The starting design was a nanobody modelled against a RelE family toxin from Cyanophyceae, part of a type II toxin-antitoxin system.

Target sequence: MTYTLQIPKTVQKQLQKISEPFHGQIIENLQQLKNDPRFGNAIKLKGSEGYRLRVGNYRILYDINDTEETITLRRIAHRREVYRSP

Starting nanobody: DVQLQASGGGSVQAGGSLRLSCVASQNNISDFFMGWYRQVPGSQRERVALILDETKMYAGSVEGRFTISRDNAKNSIYLQMNNLKPEDSAVYYCRAYYGRDYWGQGTQVTVSS

In silico complex, binder last:
Amino acid sequence: MTYTLQIPKTVQKQLQKISEPFHGQIIENLQQLKNDPRFGNAIKLKGSEGYRLRVGNYRILYDINDTEETITLRRIAHRREVYRSP
Amino acid sequence: DVQLQASGGGSVQAGGSLRLSCVASQNNISDFFMGWYRQVPGSQRERVALILDETKMYAGSVEGRFTISRDNAKNSIYLQMNNLKPEDSAVYYCRAYYGRDYWGQGTQVTVSS
Repeated sequence: MTYTLQIPKTVQKQLQKISEPFHGQIIENLQQLKNDPRFGNAIKLKGSEGYRLRVGNYRILYDINDTEETITLRRIAHRREVYRSP
Repeated sequence: DVQLQASGGGSVQAGGSLRLSCVASQNNISDFFMGWYRQVPGSQRERVALILDETKMYAGSVEGRFTISRDNAKNSIYLQMNNLKPEDSAVYYCRAYYGRDYWGQGTQVTVSS
């Protein structure tokens, strides 16, 4: 059973700016999220909605909808920039 | 393991069209992250297009001219390339990602003026 990824245009742009090998590492982790949206280093955020997954120096912010079996990406950013806005 | 077979390359005049195909050896590619890359000799492979579930993403240089698509029943992805330019000349590779990274053998695209 796998969840469907929804990637808004702003997040698509964020992802496409990331060079290899980090782009590939992020893709690998996104595939793992589809199989288990709460796997590995995923952390439920406190004080805001959603989850954060660490991939090297990058952070992936996302929401889970278990009813629709969807994962919606909110942001992919370098760790130094993710603090500015969830 | 998944094996990928790319085809559909060839020679075409500028402004022309080509359609690349990539067939996967295993069923059930609906959950794969798949895409097309290209490479000219002496350069690194460049991302051209990606398809993830319902999301399609393109390099800026090909946006509006190229369309990636997936046919899960045929275990295939495609790249429709319209309004081709000489700078689109390259070896094109398909890629699939599901737990590990799979690459097809390339298919040559040559665009002459």

Residues are numbered sequentially along each chain, not by an antibody scheme. All structures were modelled, and every verdict on binding is a prediction drawn from them.

The nanobody's F33, in CDR1, lay against target L5 and the helical residues I27, L30, Q31 and K34, while Y97 of CDR3 met target E28 and Q31. In CDR2, D53 hydrogen-bonded to the backbone of target L5 and formed a salt bridge with K34, and T55 and M57 covered target I7, Q12, L15 and Q16. Framework R47 paired with target E20. Each mutant of the nanobody was compared with the incumbent, the best design up to that point.

## Tryptophan at 33

F33→W lowered computed binding. The indole kept most of the phenyl ring's contacts and hydrogen-bonded to target Q31, but lost target K34, and binder D31 lost its hydrogen bond to target T2. The larger ring was probably too bulky.

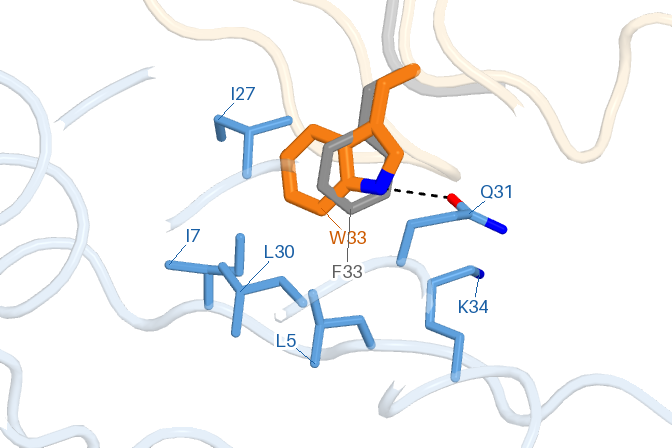
F33→W near target L5, I27 and Q31, with the old side chain gray, the new one orange and target residues blue. Dashes in these pictures mark polar contacts in a single prediction; the text counts only contacts that most of the models share.

## Phenylalanine at 52

L52→F gave a much poorer predicted binder. The CDR2 leucine had only grazed target I7 and I27, whereas phenylalanine pressed against target L5, suggesting little room for a rigid ring.

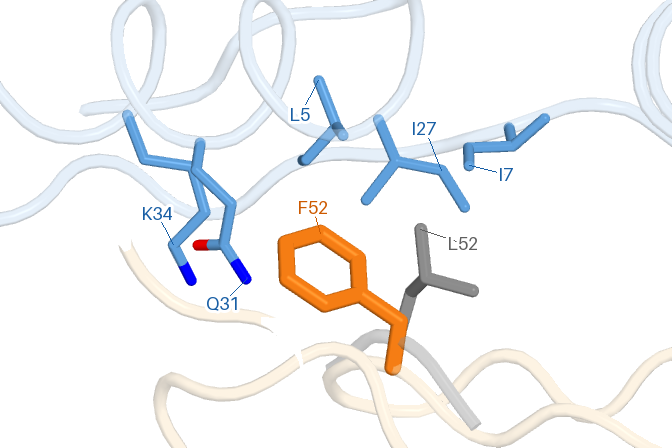
L52→F with target L5, I7 and I27.

## Arginine at 58

Y58→R left computed binding about level. Tyrosine had brushed target Q16, and the mutant reached it through a backbone hydrogen bond, which needs no particular side chain.

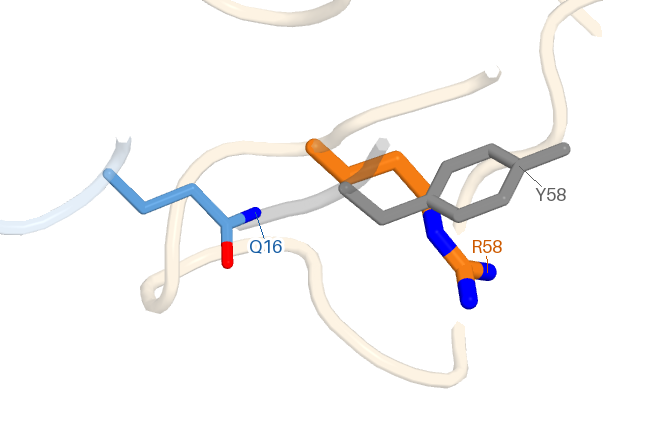
Y58→R beside target Q16.

## Valine at 57

M57→V came out behind in the prediction. Valine still touched target Q12 and Q16 but seemed too short to reach the hydrophobic L15 as methionine had. Binder D31's hydrogen bond to target T2 also disappeared.

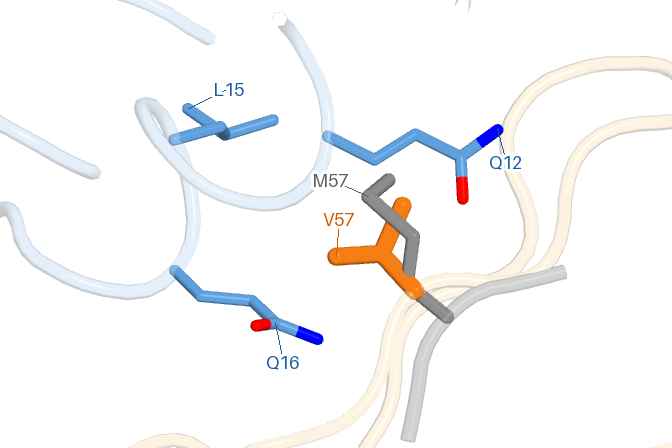
M57→V with target Q12, L15 and Q16.

## Isoleucine at 32, phenylalanine at 97

F32→I + Y97→F was predicted to be advantageous and became the incumbent. Position 32 stayed marginal to target Q31. Without its hydroxyl, the ring at 97 traded target Q31 for nonpolar I27 while keeping E28, and binder F33 gained a backbone hydrogen bond to Q31. Better hydrophobic packing is a plausible cause, but neither mutation was tested alone.

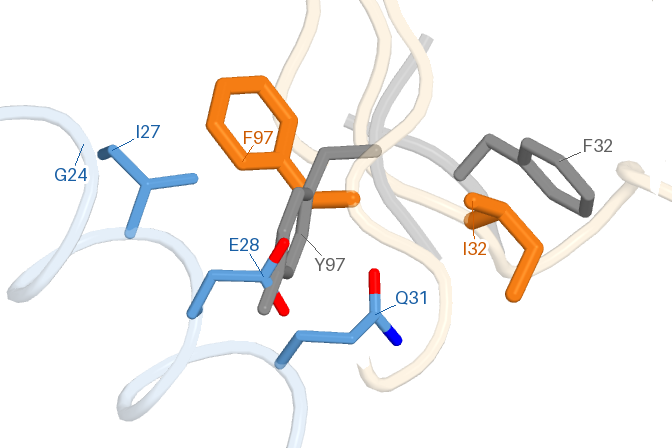
F32→I + Y97→F with target I27, E28 and Q31.

## Glycine at 100

R100→G was tolerated in the prediction but not adopted. The CDR3 arginine had only skirted target E28, so its charge apparently contributed little, and glycine made a backbone hydrogen bond to the same residue.

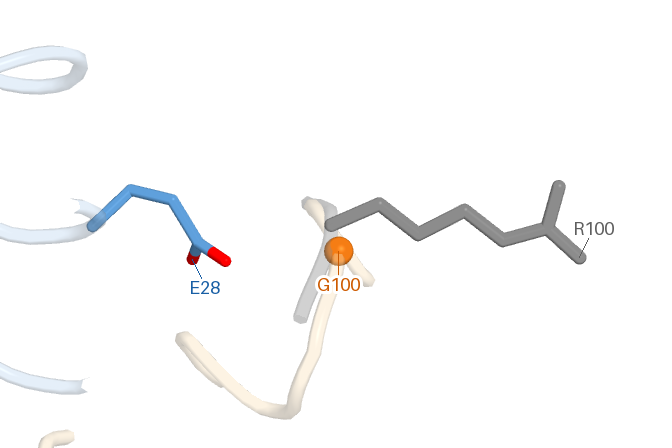
R100→G beside target E28.

## Asparagines at 32 and 33

With I32→N + F33→N, computed binding fell steeply. Position 32 remained peripheral. N33 hydrogen-bonded to target Q31 and the I27 backbone but gave up L5, L30 and K34, and binder R47 lost its salt bridge to target E20. Polar bonds probably could not replace the hydrophobic cover, though the mutations were not separated.

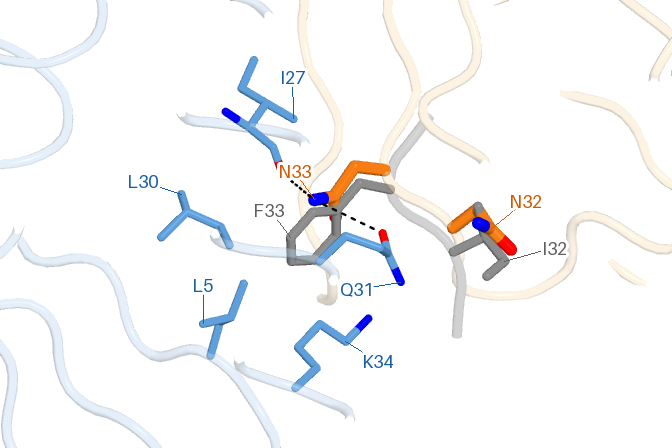
I32→N + F33→N with target L5, I27, L30, Q31 and K34.

## Serine at 101

D101→S raised computed binding and was carried forward. The CDR3 aspartate had placed a negative charge near target E28. Serine engaged that glutamate through backbone and side-chain hydrogen bonds, apparently turning repulsion into attraction.

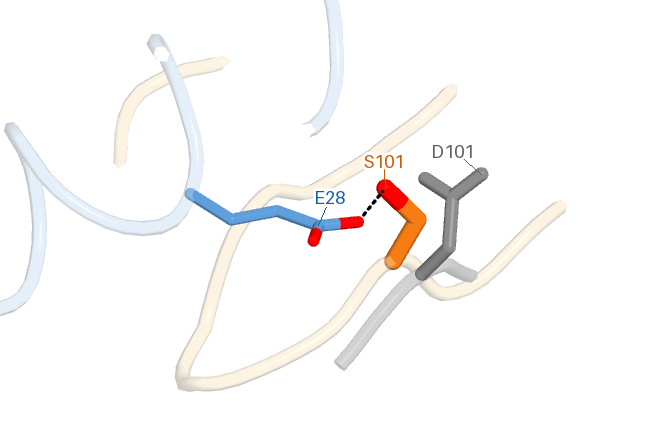
D101→S beside target E28.

## Aspartate at 50

L50→D was predicted to be severely damaging. Leucine had lightly touched target H23, while aspartate made no lasting contact, and binder F33 shifted from target L5, L30 and Q31 toward H23. A charge beside the hydrophobic core may have unsettled it, despite a new salt bridge from binder D31 to target K34.

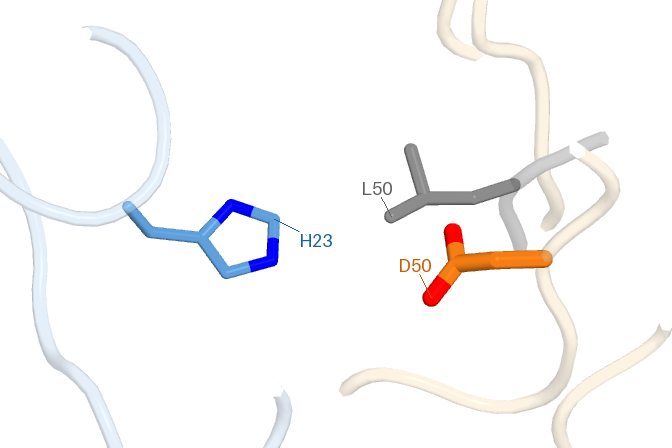
L50→D near target H23.

## Asparagine at 31

D31→N made little difference to computed binding. The hydrogen bond to target T2 went, while the backbone bond to target Q31 stayed, so the carboxylate appeared dispensable.

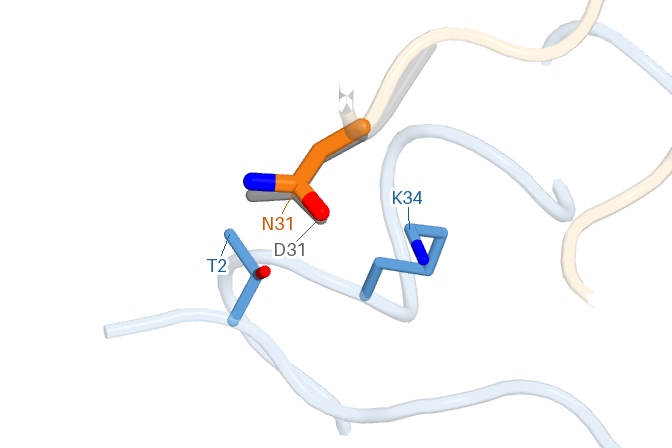
D31→N with target T2 and K34.

## Lysine at 33

F33→K came out far behind in the prediction. The mutant could not be placed reliably on the target, so its contacts are unknown. Burying a charge against target L5, I27 and L30, close to the positive K34, would be expected to be costly.

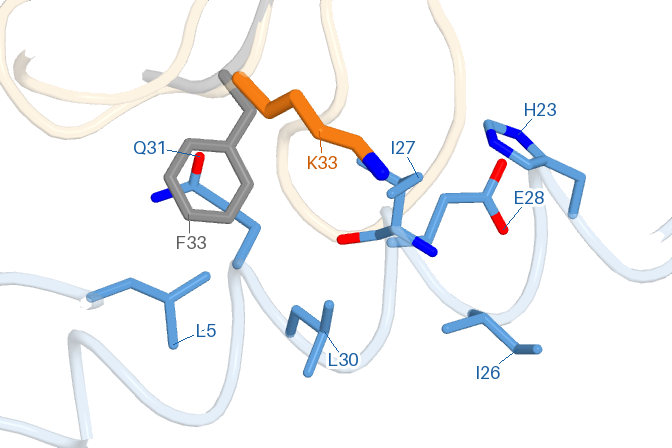
F33→K laid onto the earlier design's pose, with target L5, I27, L30 and Q31.

## Glutamine at 95

R95→Q sharply reduced computed binding. In the incumbent this CDR3 arginine formed a salt bridge with target E28, whereas neutral glutamine held no stable contact. Binder L52, D53 and M57 also lost some packing, suggesting that the charge pair helped seat the wider interface.

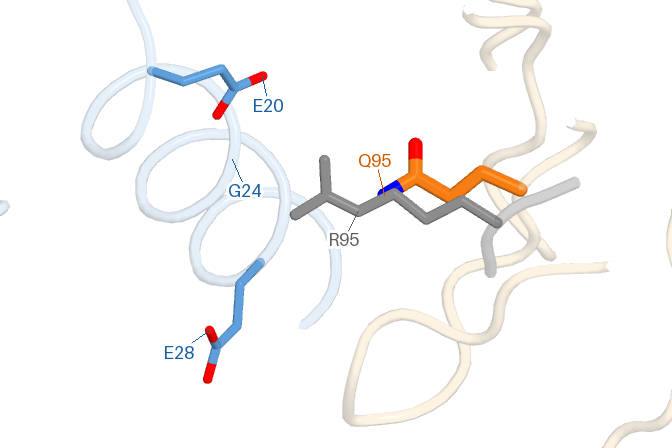
R95→Q with target E20, G24 and E28.

## Asparagine at 58, methionine at 97

Y58→N + F97→M made a far poorer predicted binder. Position 58 lost the backbone hydrogen bond to target Q16 that it had by then acquired. Methionine preserved the ring's contacts with target G24, I27 and E28, but binder R95's salt bridge to E28 broke. That loss may have mattered, though neither mutation can be singled out.

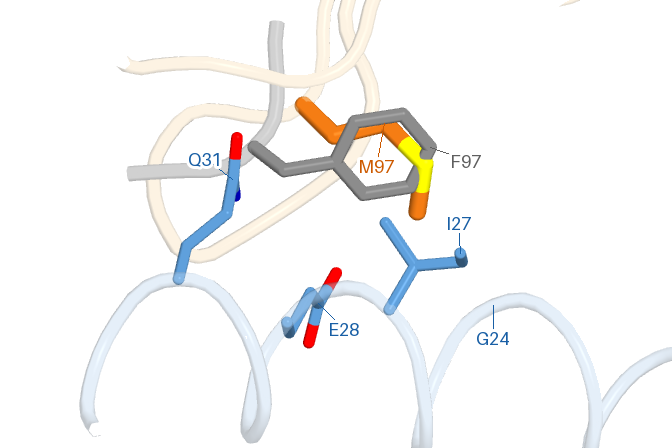
F97→M with target G24, I27, E28 and Q31.

## Histidine at 33, asparagine at 101

F33→H + S101→N was strongly damaging in the prediction. The more polar ring retained only target I27 and Q31, and N101 lacked serine's hydrogen bonds to target E28. Either loss could have contributed.

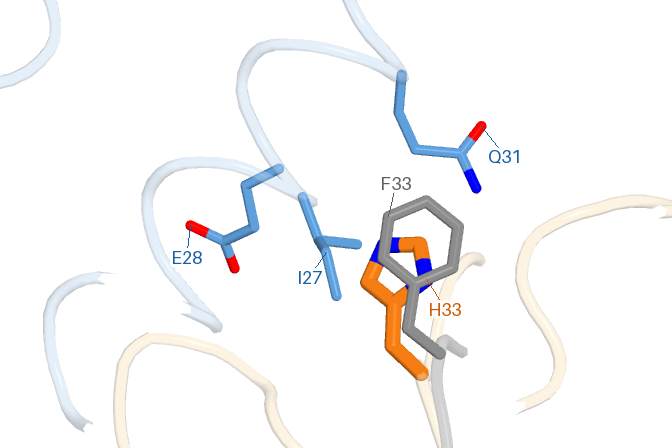
F33→H with target I27, E28 and Q31, the old binder laid onto the new pose.

## Serine at 95

Computed binding went down with R95→S. The salt bridge to target E28 vanished, and binder F97 slipped off target G24 and E28. This again pointed to a need for arginine's charge and reach, although the contacts do not explain why serine cost less than glutamine.

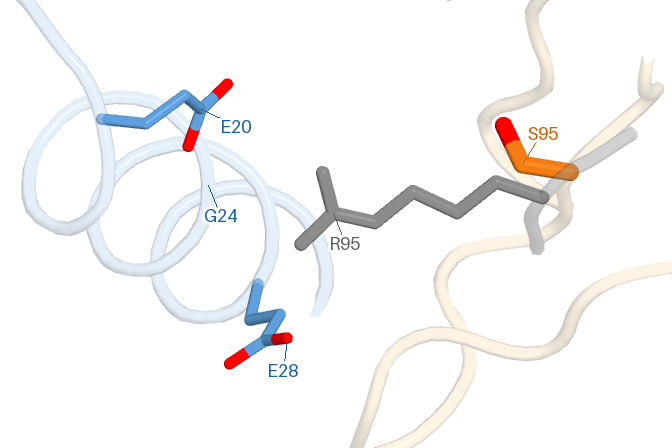
R95→S with target E20, G24 and E28.

## Asparagine at 97

F97→N yielded a poorer predicted binder. The amide kept target I27 and hydrogen-bonded to Q31 but left G24 and E28, while binder F33 lost target L5 and K34. A broad nonpolar side chain seemed to suit this helix face better.

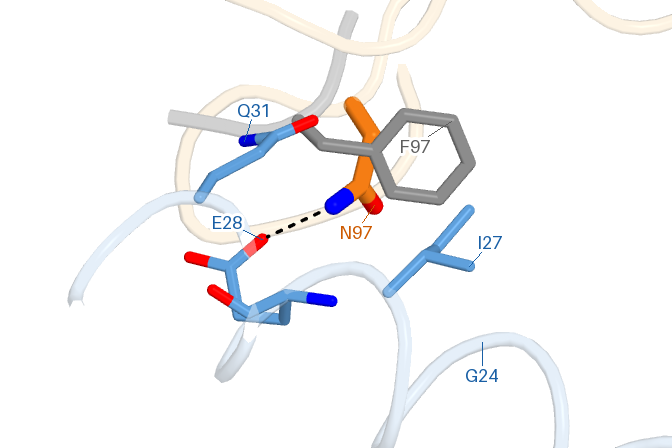
F97→N with target G24, I27, E28 and Q31.

## Isoleucine at 33

F33→I came out ahead in the prediction and became the incumbent. Isoleucine gave up target L5 but kept I27, L30, K34 and Q31, including the backbone hydrogen bond. Binder L50 replaced L52 against target I27, and binder R47 lost its bond to the target Q16 backbone. A compact hydrophobe may have fitted the helix more comfortably than a ring.

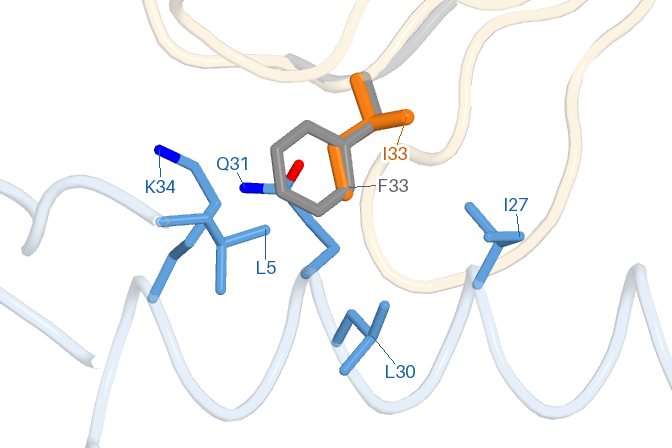
F33→I with target L5, I27, L30, Q31 and K34.

## Serine at 99

G99→S was neutral in the prediction and was not retained. Serine in CDR3 rested against target Q32, which glycine had hardly reached, but this peripheral contact evidently added little.

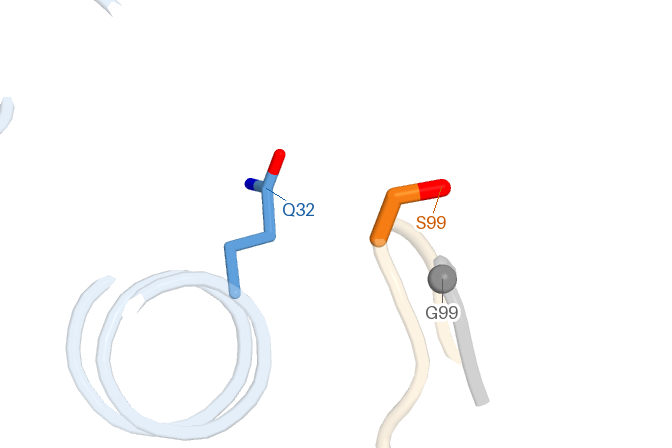
G99→S beside target Q32.

## Serine at 58, tyrosine at 95

After Y58→S + R95→Y, computed binding dropped heavily. S58 kept the backbone hydrogen bond to target Q16. Y95 forfeited the salt bridge to target E28 and merely grazed I27, while binder I33 lost target L30 and K34. The earlier single mutants make position 95 the likelier cause.

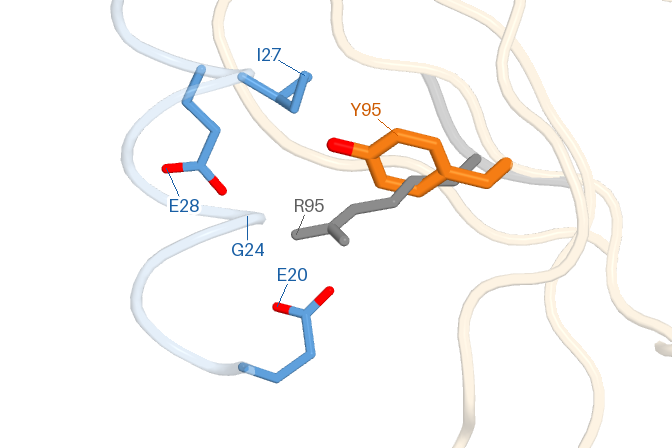
R95→Y with target E20, G24, I27 and E28.

## The resulting design

The best design carried F32→I + F33→I + Y97→F + D101→S. It was a far better predicted binder than the start, with a confidently modelled interface.

Final nanobody: DVQLQASGGGSVQAGGSLRLSCVASQNNISDIIMGWYRQVPGSQRERVALILDETKMYAGSVEGRFTISRDNAKNSIYLQMNNLKPEDSAVYYCRAFYGRSYWGQGTQVTVSS

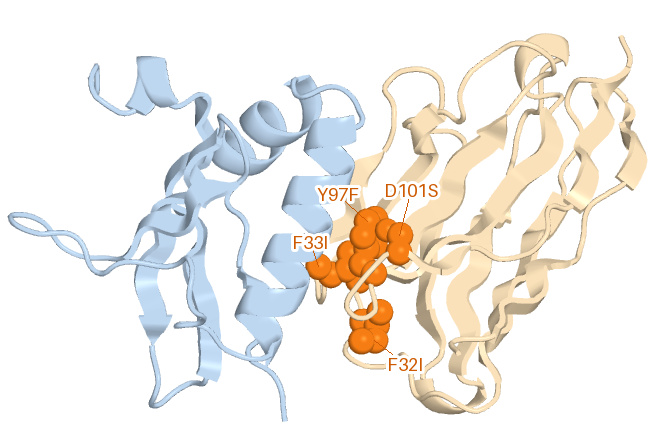
The final complex, target pale blue and binder pale orange, with side chains that differ from the start as orange spheres.

The predictions favored nonpolar cover for the target helix around I27 and L30. At binder position 33, isoleucine did best, followed by phenylalanine, while tryptophan and every mutant with a polar or charged residue there fell behind. Phenylalanine suited 97, leucines suited 50 and 52, and methionine at 57 reached target L15.

Target E28 was best served by arginine at binder position 95 and a small, neutral hydrogen-bond donor at 101. Binder R47 and D53 kept their salt bridges to target E20 and K34, though neither was mutated. Binder positions 31, 58, 99 and 100 each accepted a substitution without predicted gain. The models argued against extra bulk at 33 or 52, shortening 57, charge in the hydrophobic core, an acid beside target E28, and giving up R95.